# An antibody Fv against a phage HTH_XRE domain protein

An aspartate on one of the target's helices stands out at this site: the starting antibody holds it with both a salt bridge and hydrogen bonds. The target is an HTH_XRE domain-containing protein from an uncultured Caudovirales phage, possibly just one domain of it.

Target: MRLSNAVGDTIRLLRTDRSLTLREVSERSKVSLGHLSEIEMGKKNASNEVLEAIAVGLDLSTTELIGEVHDYLKIYDYLKEN

Starting Fv: VH: QVQLQQSGAELAKPGASVNLSCKASGYDFDNHAIHWVKQRPGQGLEWIGYILAFGDIISYNQQFKDKATLTADKSSSTAYMQLSRLTYEDSSVYYCARARGFTPSGSGYLDVWGTGTTVTVSS VL: DVLMTQIPLSLPVSLGDQASISCRSSQNLVDSNGNNRLEWYLQKPGQSPKLLIYKASNRASGVPDRFSGSGSGTDFTLKISRVEAEDLGVYYCFQSLELPATFGSGTKLEIK

Predicted starting complex, target first:
Amino acid sequence: MRLSNAVGDTIRLLRTDRSLTLREVSERSKVSLGHLSEIEMGKKNASNEVLEAIAVGLDLSTTELIGEVHDYLKIYDYLKEN
Amino acid sequence: QVQLQQSGAELAKPGASVNLSCKASGYDFDNHAIHWVKQRPGQGLEWIGYILAFGDIISYNQQFKDKATLTADKSSSTAYMQLSRLTYEDSSVYYCARARGFTPSGSGYLDVWGTGTTVTVSS
Amino acid sequence: DVLMTQIPLSLPVSLGDQASISCRSSQNLVDSNGNNRLEWYLQKPGQSPKLLIYKASNRASGVPDRFSGSGSGTDFTLKISRVEAEDLGVYYCFQSLELPATFGSGTKLEIK
Repeated sequence: MRLSNAVGDTIRLLRTDRSLTLREVSERSKVSLGHLSEIEMGKKNASNEVLEAIAVGLDLSTTELIGEVHDYLKIYDYLKEN
Repeated sequence: QVQLQQSGAELAKPGASVNLSCKASGYDFDNHAIHWVKQRPGQGLEWIGYILAFGDIISYNQQFKDKATLTADKSSSTAYMQLSRLTYEDSSVYYCARARGFTPSGSGYLDVWGTGTTVTVSS
Repeated sequence: DVLMTQIPLSLPVSLGDQASISCRSSQNLVDSNGNNRLEWYLQKPGQSPKLLIYKASNRASGVPDRFSGSGSGTDFTLKISRVEAEDLGVYYCFQSLELPATFGSGTKLEIK
């Protein structure tokens, strides 16, 4: 799985688990709605600064967001090998 | 508000197959895993697997890999479990449950449960 | 597979007693963010299981504060400060950190 897709999937799943809309995260993070949408779809790579902002928008530390991306990739790799 | 409606009781003969359904309402179905759990009469809970319609992620307990098939229909917000080649040991109550606090790893805590579907395998 | 061992298997109590149920996992249940991925469920007679405690120590919505979860890593405890009749049933611990996810064998809380 490409890293950009894993990051995007992770952001979307974290956002929906919190019952937040793209607009709500966009407002909290100061990342434009269109840019956030493209990141969630894996169409754009988020810069480090944008990832940090998205983490704030999700009420997460950067460390917590990266931990979630790590766990997502781990499960994907497990399912591919098994 | 959040509800899982499970299909009605099934009576089947050994060797047959049954399809169990779990219709979700009140939340964003695609982005929360549905887990399936077996309980034999008077016994404990056995985890069968989960399906997350987002990303087409499916995980099976190895014990059930050749018994259960999990699918989901995003348009109807319904998860399905097919049980094949039924034996008397498949007679059980089968629950579906929604995962909350889901990490992207597909696992989470099961905060909403269906009422269960009883499957009885009898000659 | 992660083995979940519950002790005791049966716990007879009088109403108003404290109750304590142990759950041990064969592997560490701490995730990448430091959360213990251990849940407690109660199944009352004739009912579906219901979530009591998530991430080892957080009470689910509507769960009375006489229920508390504690522990970390591999050793976890559910405590009921004053058992009421509505608390009777079978308690299960559950881990979802490693696949396959696994339940404990259950602890039946019943009247002495």

All structures and binding outcomes here are computed, not measured. Numbering is sequential along each chain. Antibody residues are marked heavy or light, and all others belong to the target. Each candidate is compared with the reference, the best design up to that point.

## The heavy loops and their light-chain neighbours

The first candidate is heavy N31D/F102Y. Heavy Asn31 in CDR-H1 rests against target Leu13 and Thr16, and heavy Phe102 in CDR-H3 also meets Leu13. The pair is predicted to bind worse. No reliable pose emerges, so the contacts offer no explanation.

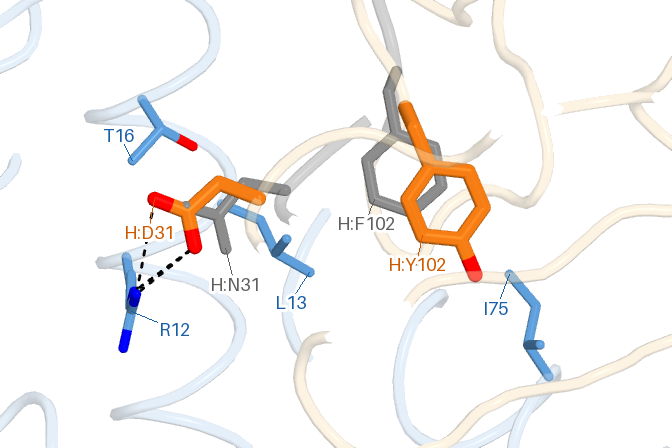
Heavy N31D/F102Y near target Arg12, Leu13, Thr16 and Ile75, with old side chains gray, new ones orange and target residues blue. The close-ups each come from a single predicted structure, whose polar contacts are dashed; the text counts only contacts that most of the models share.

Heavy S59K replaces a CDR-H2 serine that grazes target Leu79. This is a poorer predicted binder. Its placement is uncertain, but a long, charged side chain may sit badly beside leucine.

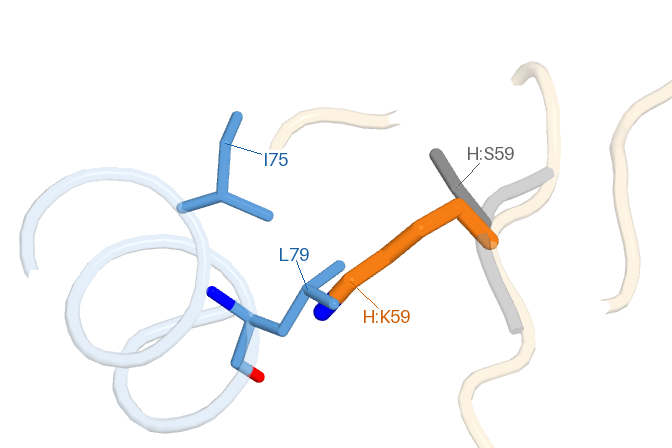
Heavy S59K, overlaid on the reference pose, near target Ile75 and Leu79.

Heavy N31D/H32Q/G55R comes with light S96G. Heavy Asn31 lies on target Leu13 and Thr16 and heavy His32 on Asp17, while heavy Gly55 and light Ser96 make no lasting contact. The modelled interface improves greatly, and this becomes the reference. Heavy Asp31 keeps the packing, adding a salt bridge to Arg12 and a hydrogen bond to Thr16. Heavy Arg55 pairs with Asp9, heavy Gln32 skims Thr16 and Asp17, and light Gly96 stays clear. Matching the helix's charges plausibly helps, though no mutation is isolated.

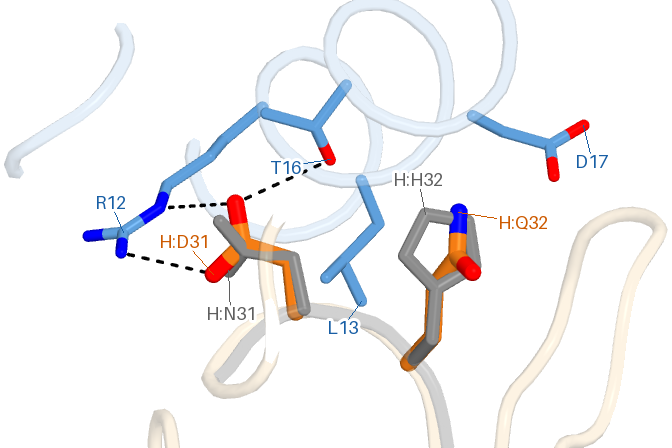
Heavy N31D/H32Q beside target Arg12, Leu13, Thr16 and Asp17.

Heavy Q32E is paired with light L99D. The glutamine only brushes target Thr16 and Asp17, and the CDR-L3 leucine leans on Tyr78. This candidate is predicted to bind much worse and has no dependable pose. Repulsion from Asp17 and the loss of a nonpolar contact are both possible causes.

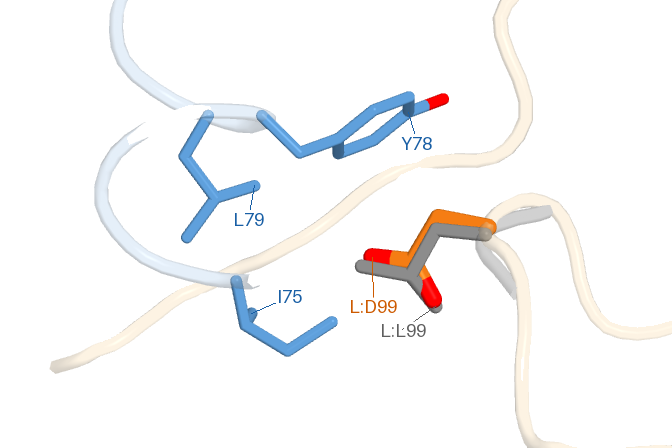
Light L99D, overlaid on the reference pose, near target Ile75, Tyr78 and Leu79.

Heavy Q32W changes that same glutamine, at the edge of target Thr16 and Asp17. The modelled interface deteriorates. Tryptophan settles against Asp17, while heavy Arg100 loses its salt bridge and hydrogen bond to that residue. The large ring probably displaces a better partner.

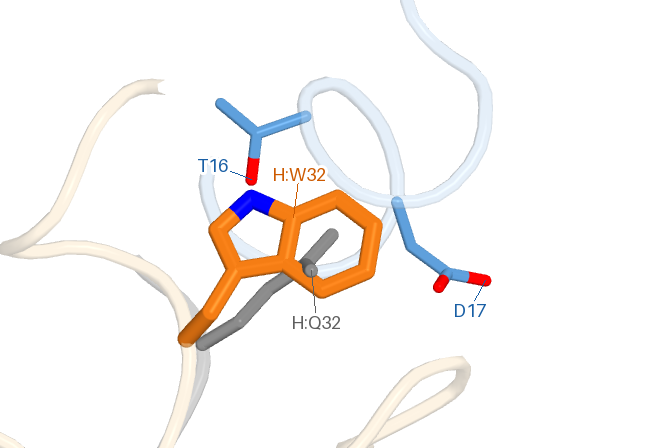
Heavy Q32W beside target Thr16 and Asp17.

## From the Asp9–Asp17 helix to the Asp71 helix

Heavy D31S/R55Y/R100K/F102Y alters the residues bridging to target Arg12, Asp9 and Asp17, respectively, and a phenylalanine touching Leu13, Leu14, Glu68 and Tyr72. The combination is predicted to diminish binding sharply. Without a trustworthy pose the cause is open, though disturbing several charge pairs together may be too much.

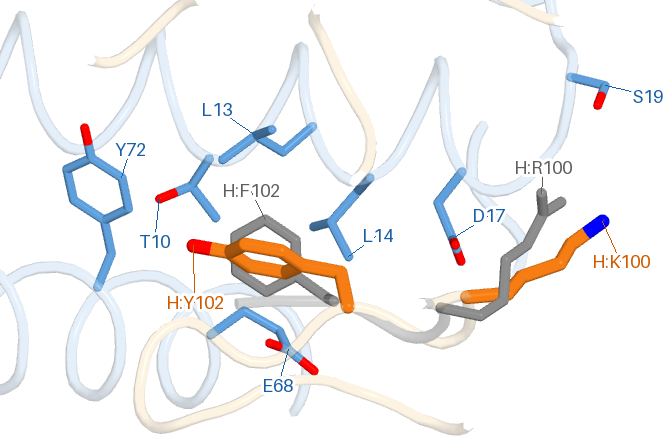
Heavy R100K/F102Y near target Thr10, Leu13, Leu14, Asp17, Glu68 and Tyr72.

In heavy I57L/F102Y, the outgoing isoleucine contacts target Tyr72, and the phenylalanine contacts Leu13, Leu14, Glu68 and Tyr72. The result is a far better predicted binder and the new reference. Heavy Leu57 lies against Tyr76, and heavy Tyr102 against Thr10, Leu14 and Glu68. These shapes may fit the helices more closely. F102Y also appears in two poorer candidates, so the gain may depend on its surroundings or come from I57L.

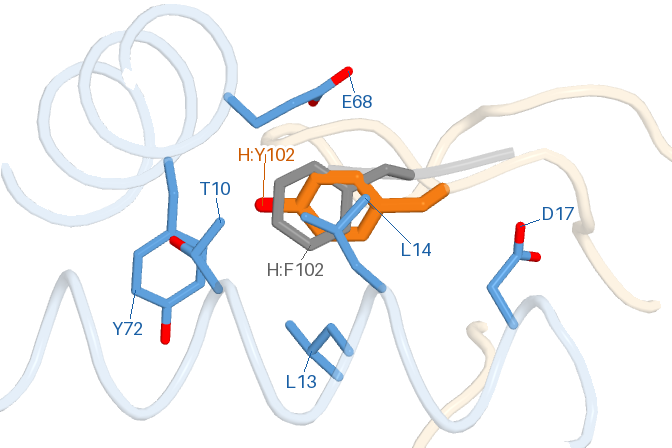
Heavy F102Y among target Thr10, Leu13, Leu14, Asp17, Glu68 and Tyr72.

Heavy S107R changes a CDR-H3 serine with no stable target contact. It is predicted to boost binding and is carried forward. The arginine forms a salt bridge with target Asp71 and lies along Ile75. Heavy Thr103 and Pro104 gain packing, while light Ser32 lets go of Asp71 and light Asn33 of Glu64. Arginine likely suits this spot by offering a charged tip to the acid and a hydrocarbon stem to the isoleucine.

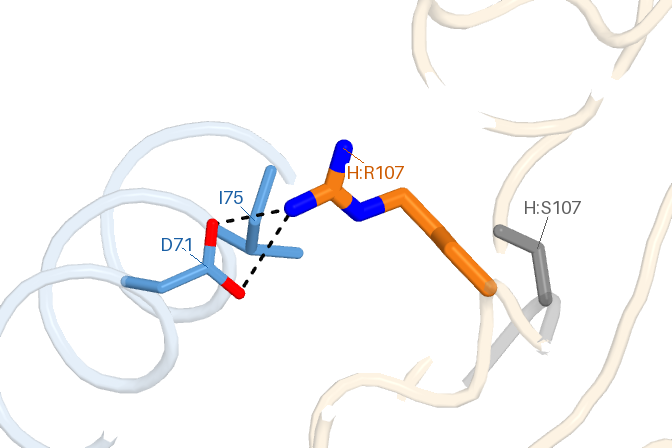
Heavy S107R beside target Asp71 and Ile75.

The next candidate is heavy Y50A/D56E/T103D/R107S. Heavy Tyr50 grazes target Ile75 and Leu79, heavy Asp56 has a backbone hydrogen bond with Lys80, heavy Thr103 touches Asp71, and heavy Arg107 engages Asp71 and Ile75. The modelled interface deteriorates severely. Heavy Glu56 just reaches Lys80, and the other new residues make no lasting contact. Removing the arginine while adding an acid near Asp71 probably contributes.

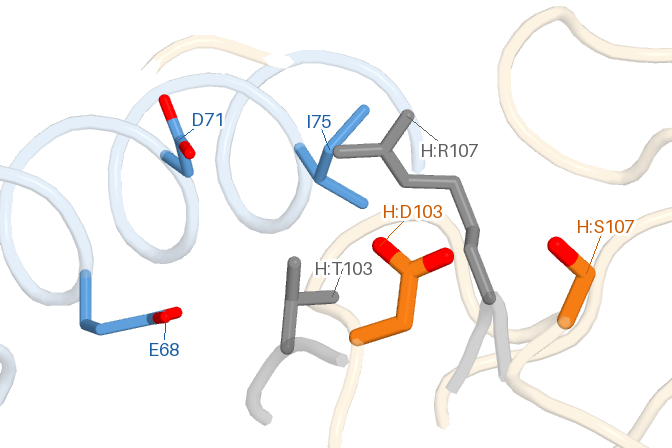
Heavy T103D/R107S near target Glu68, Asp71 and Ile75.

## The charge pairs

Heavy D31E/R100W replaces the aspartate contacting target Arg12, Leu13 and Thr16, and the arginine holding Asp17. This candidate is predicted to bind worse. Heavy Glu31 retains the Arg12 salt bridge and the packing, but not the Thr16 hydrogen bond. Heavy Trp100 rests on Asp17 and bonds to its backbone, with no charge to pair. Either the longer acid or the neutral ring could be responsible.

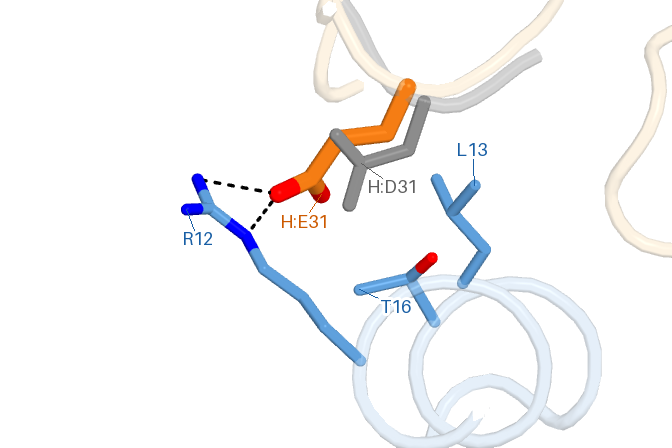
Heavy D31E beside target Arg12, Leu13 and Thr16.

Heavy R107K keeps the charge of the arginine that meets target Asp71 and Ile75. It is a poorer predicted binder. Lysine finds no stable contact, and heavy Thr103 and Ser105 also lose Asp71. Charge alone seems insufficient: arginine's reach and broad guanidinium group may help hold this loop in place.

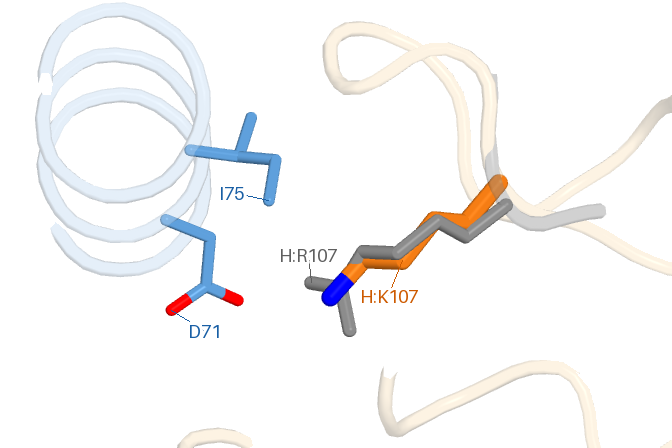
Heavy R107K near target Asp71 and Ile75.

Heavy R55S removes an arginine that bridges to target Asp9, touches Met1 and Tyr76, and has a backbone hydrogen bond with Lys80. Predicted binding is about the same, and the reference stays. The serine hydrogen-bonds to Tyr72, heavy Asp56 gains a salt bridge with Lys80, and heavy Leu57 reaches Leu79. These contacts may compensate, making the Asp9 bridge dispensable here.

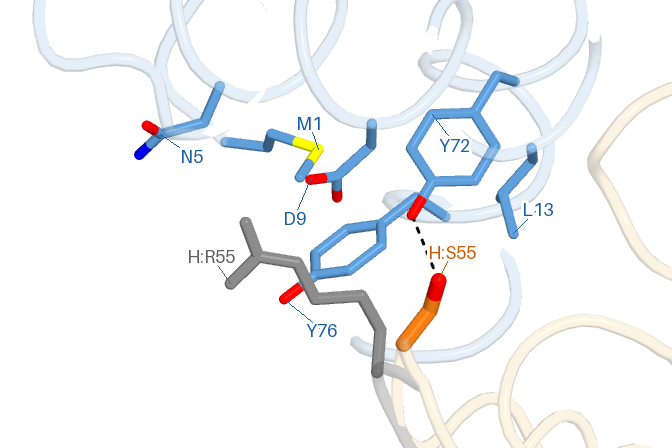
Heavy R55S near target Met1, Asn5, Asp9, Leu13, Tyr72 and Tyr76.

## CDR-H2 and CDR-H3 together

Heavy L52Q/S105G replaces a leucine that skims target Leu13 and a serine that hydrogen-bonds to Asp71 and touches Ile75. The modelled interface holds roughly level, and neither mutation is kept. The glutamine still skims Leu13, and the glycine brushes Tyr72, Ile75 and Leu79. Heavy Tyr102 gains contacts with Leu13, Leu14 and Asp17, perhaps offsetting losses elsewhere.

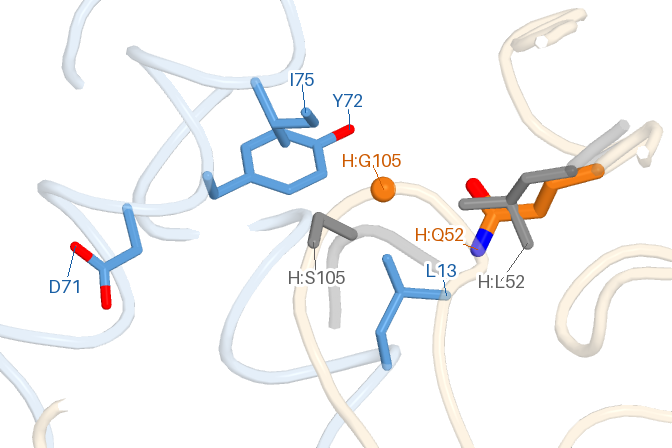
Heavy L52Q/S105G near target Leu13, Asp71, Tyr72 and Ile75.

Heavy D56E/R100K changes the aspartate whose backbone bonds to target Lys80 and the arginine paired with Asp17. Predicted binding hardly moves, so the reference stands. Heavy Glu56 keeps the Lys80 bond, and heavy Lys100 keeps the bond to the Asp17 backbone but lacks the salt bridge. A new hydrogen bond from heavy Gln32 to Asp17 may make up for it.

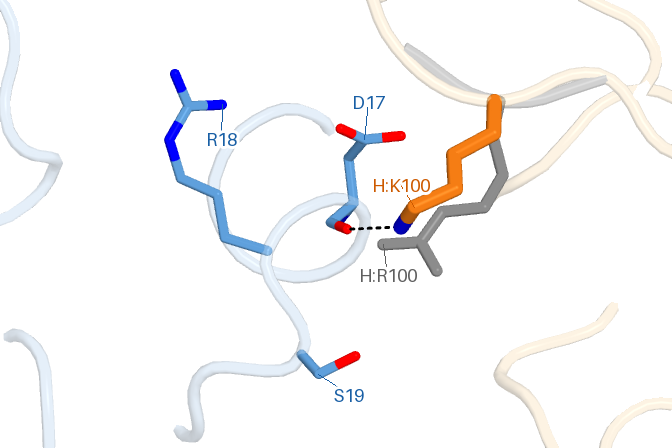
Heavy R100K near target Asp17, Arg18 and Ser19.

Heavy T103V/S105D alters two residues at target Asp71: the threonine packs against it, and the serine hydrogen-bonds to it while touching Ile75. The pair is predicted to diminish binding. Heavy Val103 still meets Asp71, but heavy Asp105 retains only Ile75. Heavy Arg107 loses its salt bridge, although light Ser32 regains its bond to Asp71. The added acid may repel Asp71 or compete for the arginine; valine's role is not isolated.

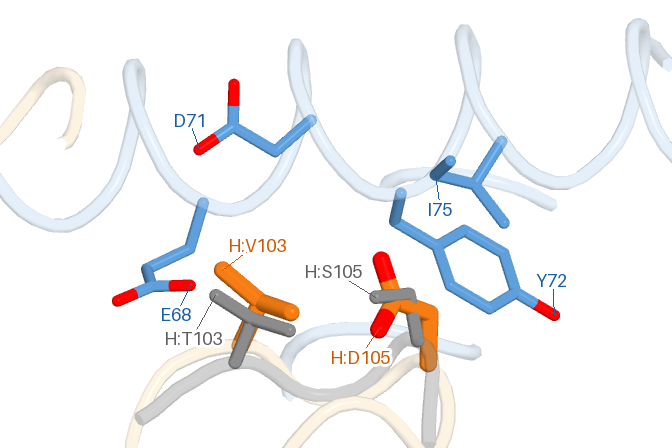
Heavy T103V/S105D near target Glu68, Asp71, Tyr72 and Ile75.

## What the target wants

The best design carries heavy N31D/H32Q/G55R/I57L/F102Y/S107R and light S96G. It is predicted to bind far better than the starting Fv, with a confidently modelled interface.

Final Fv: VH: QVQLQQSGAELAKPGASVNLSCKASGYDFDDQAIHWVKQRPGQGLEWIGYILAFRDLISYNQQFKDKATLTADKSSSTAYMQLSRLTYEDSSVYYCARARGYTPSGRGYLDVWGTGTTVTVSS VL: DVLMTQIPLSLPVSLGDQASISCRSSQNLVDSNGNNRLEWYLQKPGQSPKLLIYKASNRASGVPDRFSGSGSGTDFTLKISRVEAEDLGVYYCFQGLELPATFGSGTKLEIK

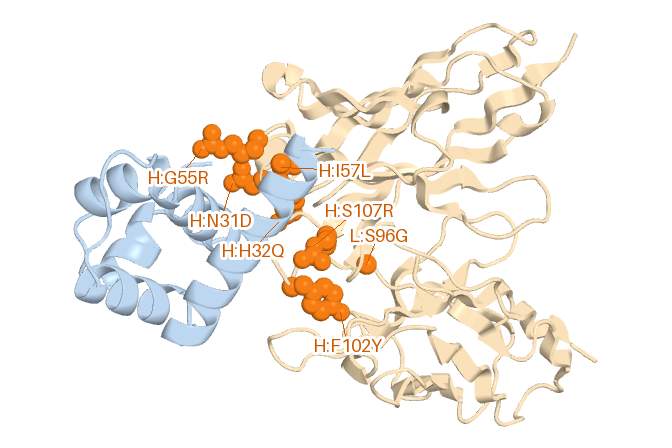
The whole final complex, with the target pale blue, the Fv pale orange and side chains that differ from the start as orange spheres.

The predictions most clearly favor arginine at heavy 107, spanning target Asp71 and Ile75, over lysine or serine. Around Arg12, Thr16 and Asp17, they favor aspartate at heavy 31 and arginine or possibly lysine at heavy 100, although that evidence comes from combined mutations.

Nonpolar packing comes from heavy Phe54 and Pro104 at target Leu13, and from heavy Leu57 at Tyr76; the leucine is favored together with heavy Tyr102. Heavy 55 accepts arginine or serine.

The predictions argue against tryptophan at heavy 32 and lysine at heavy 59. Less certainly, they disfavor acids at heavy 32, 103 and 105, which lie near target aspartates, and at light 99, beside Tyr78.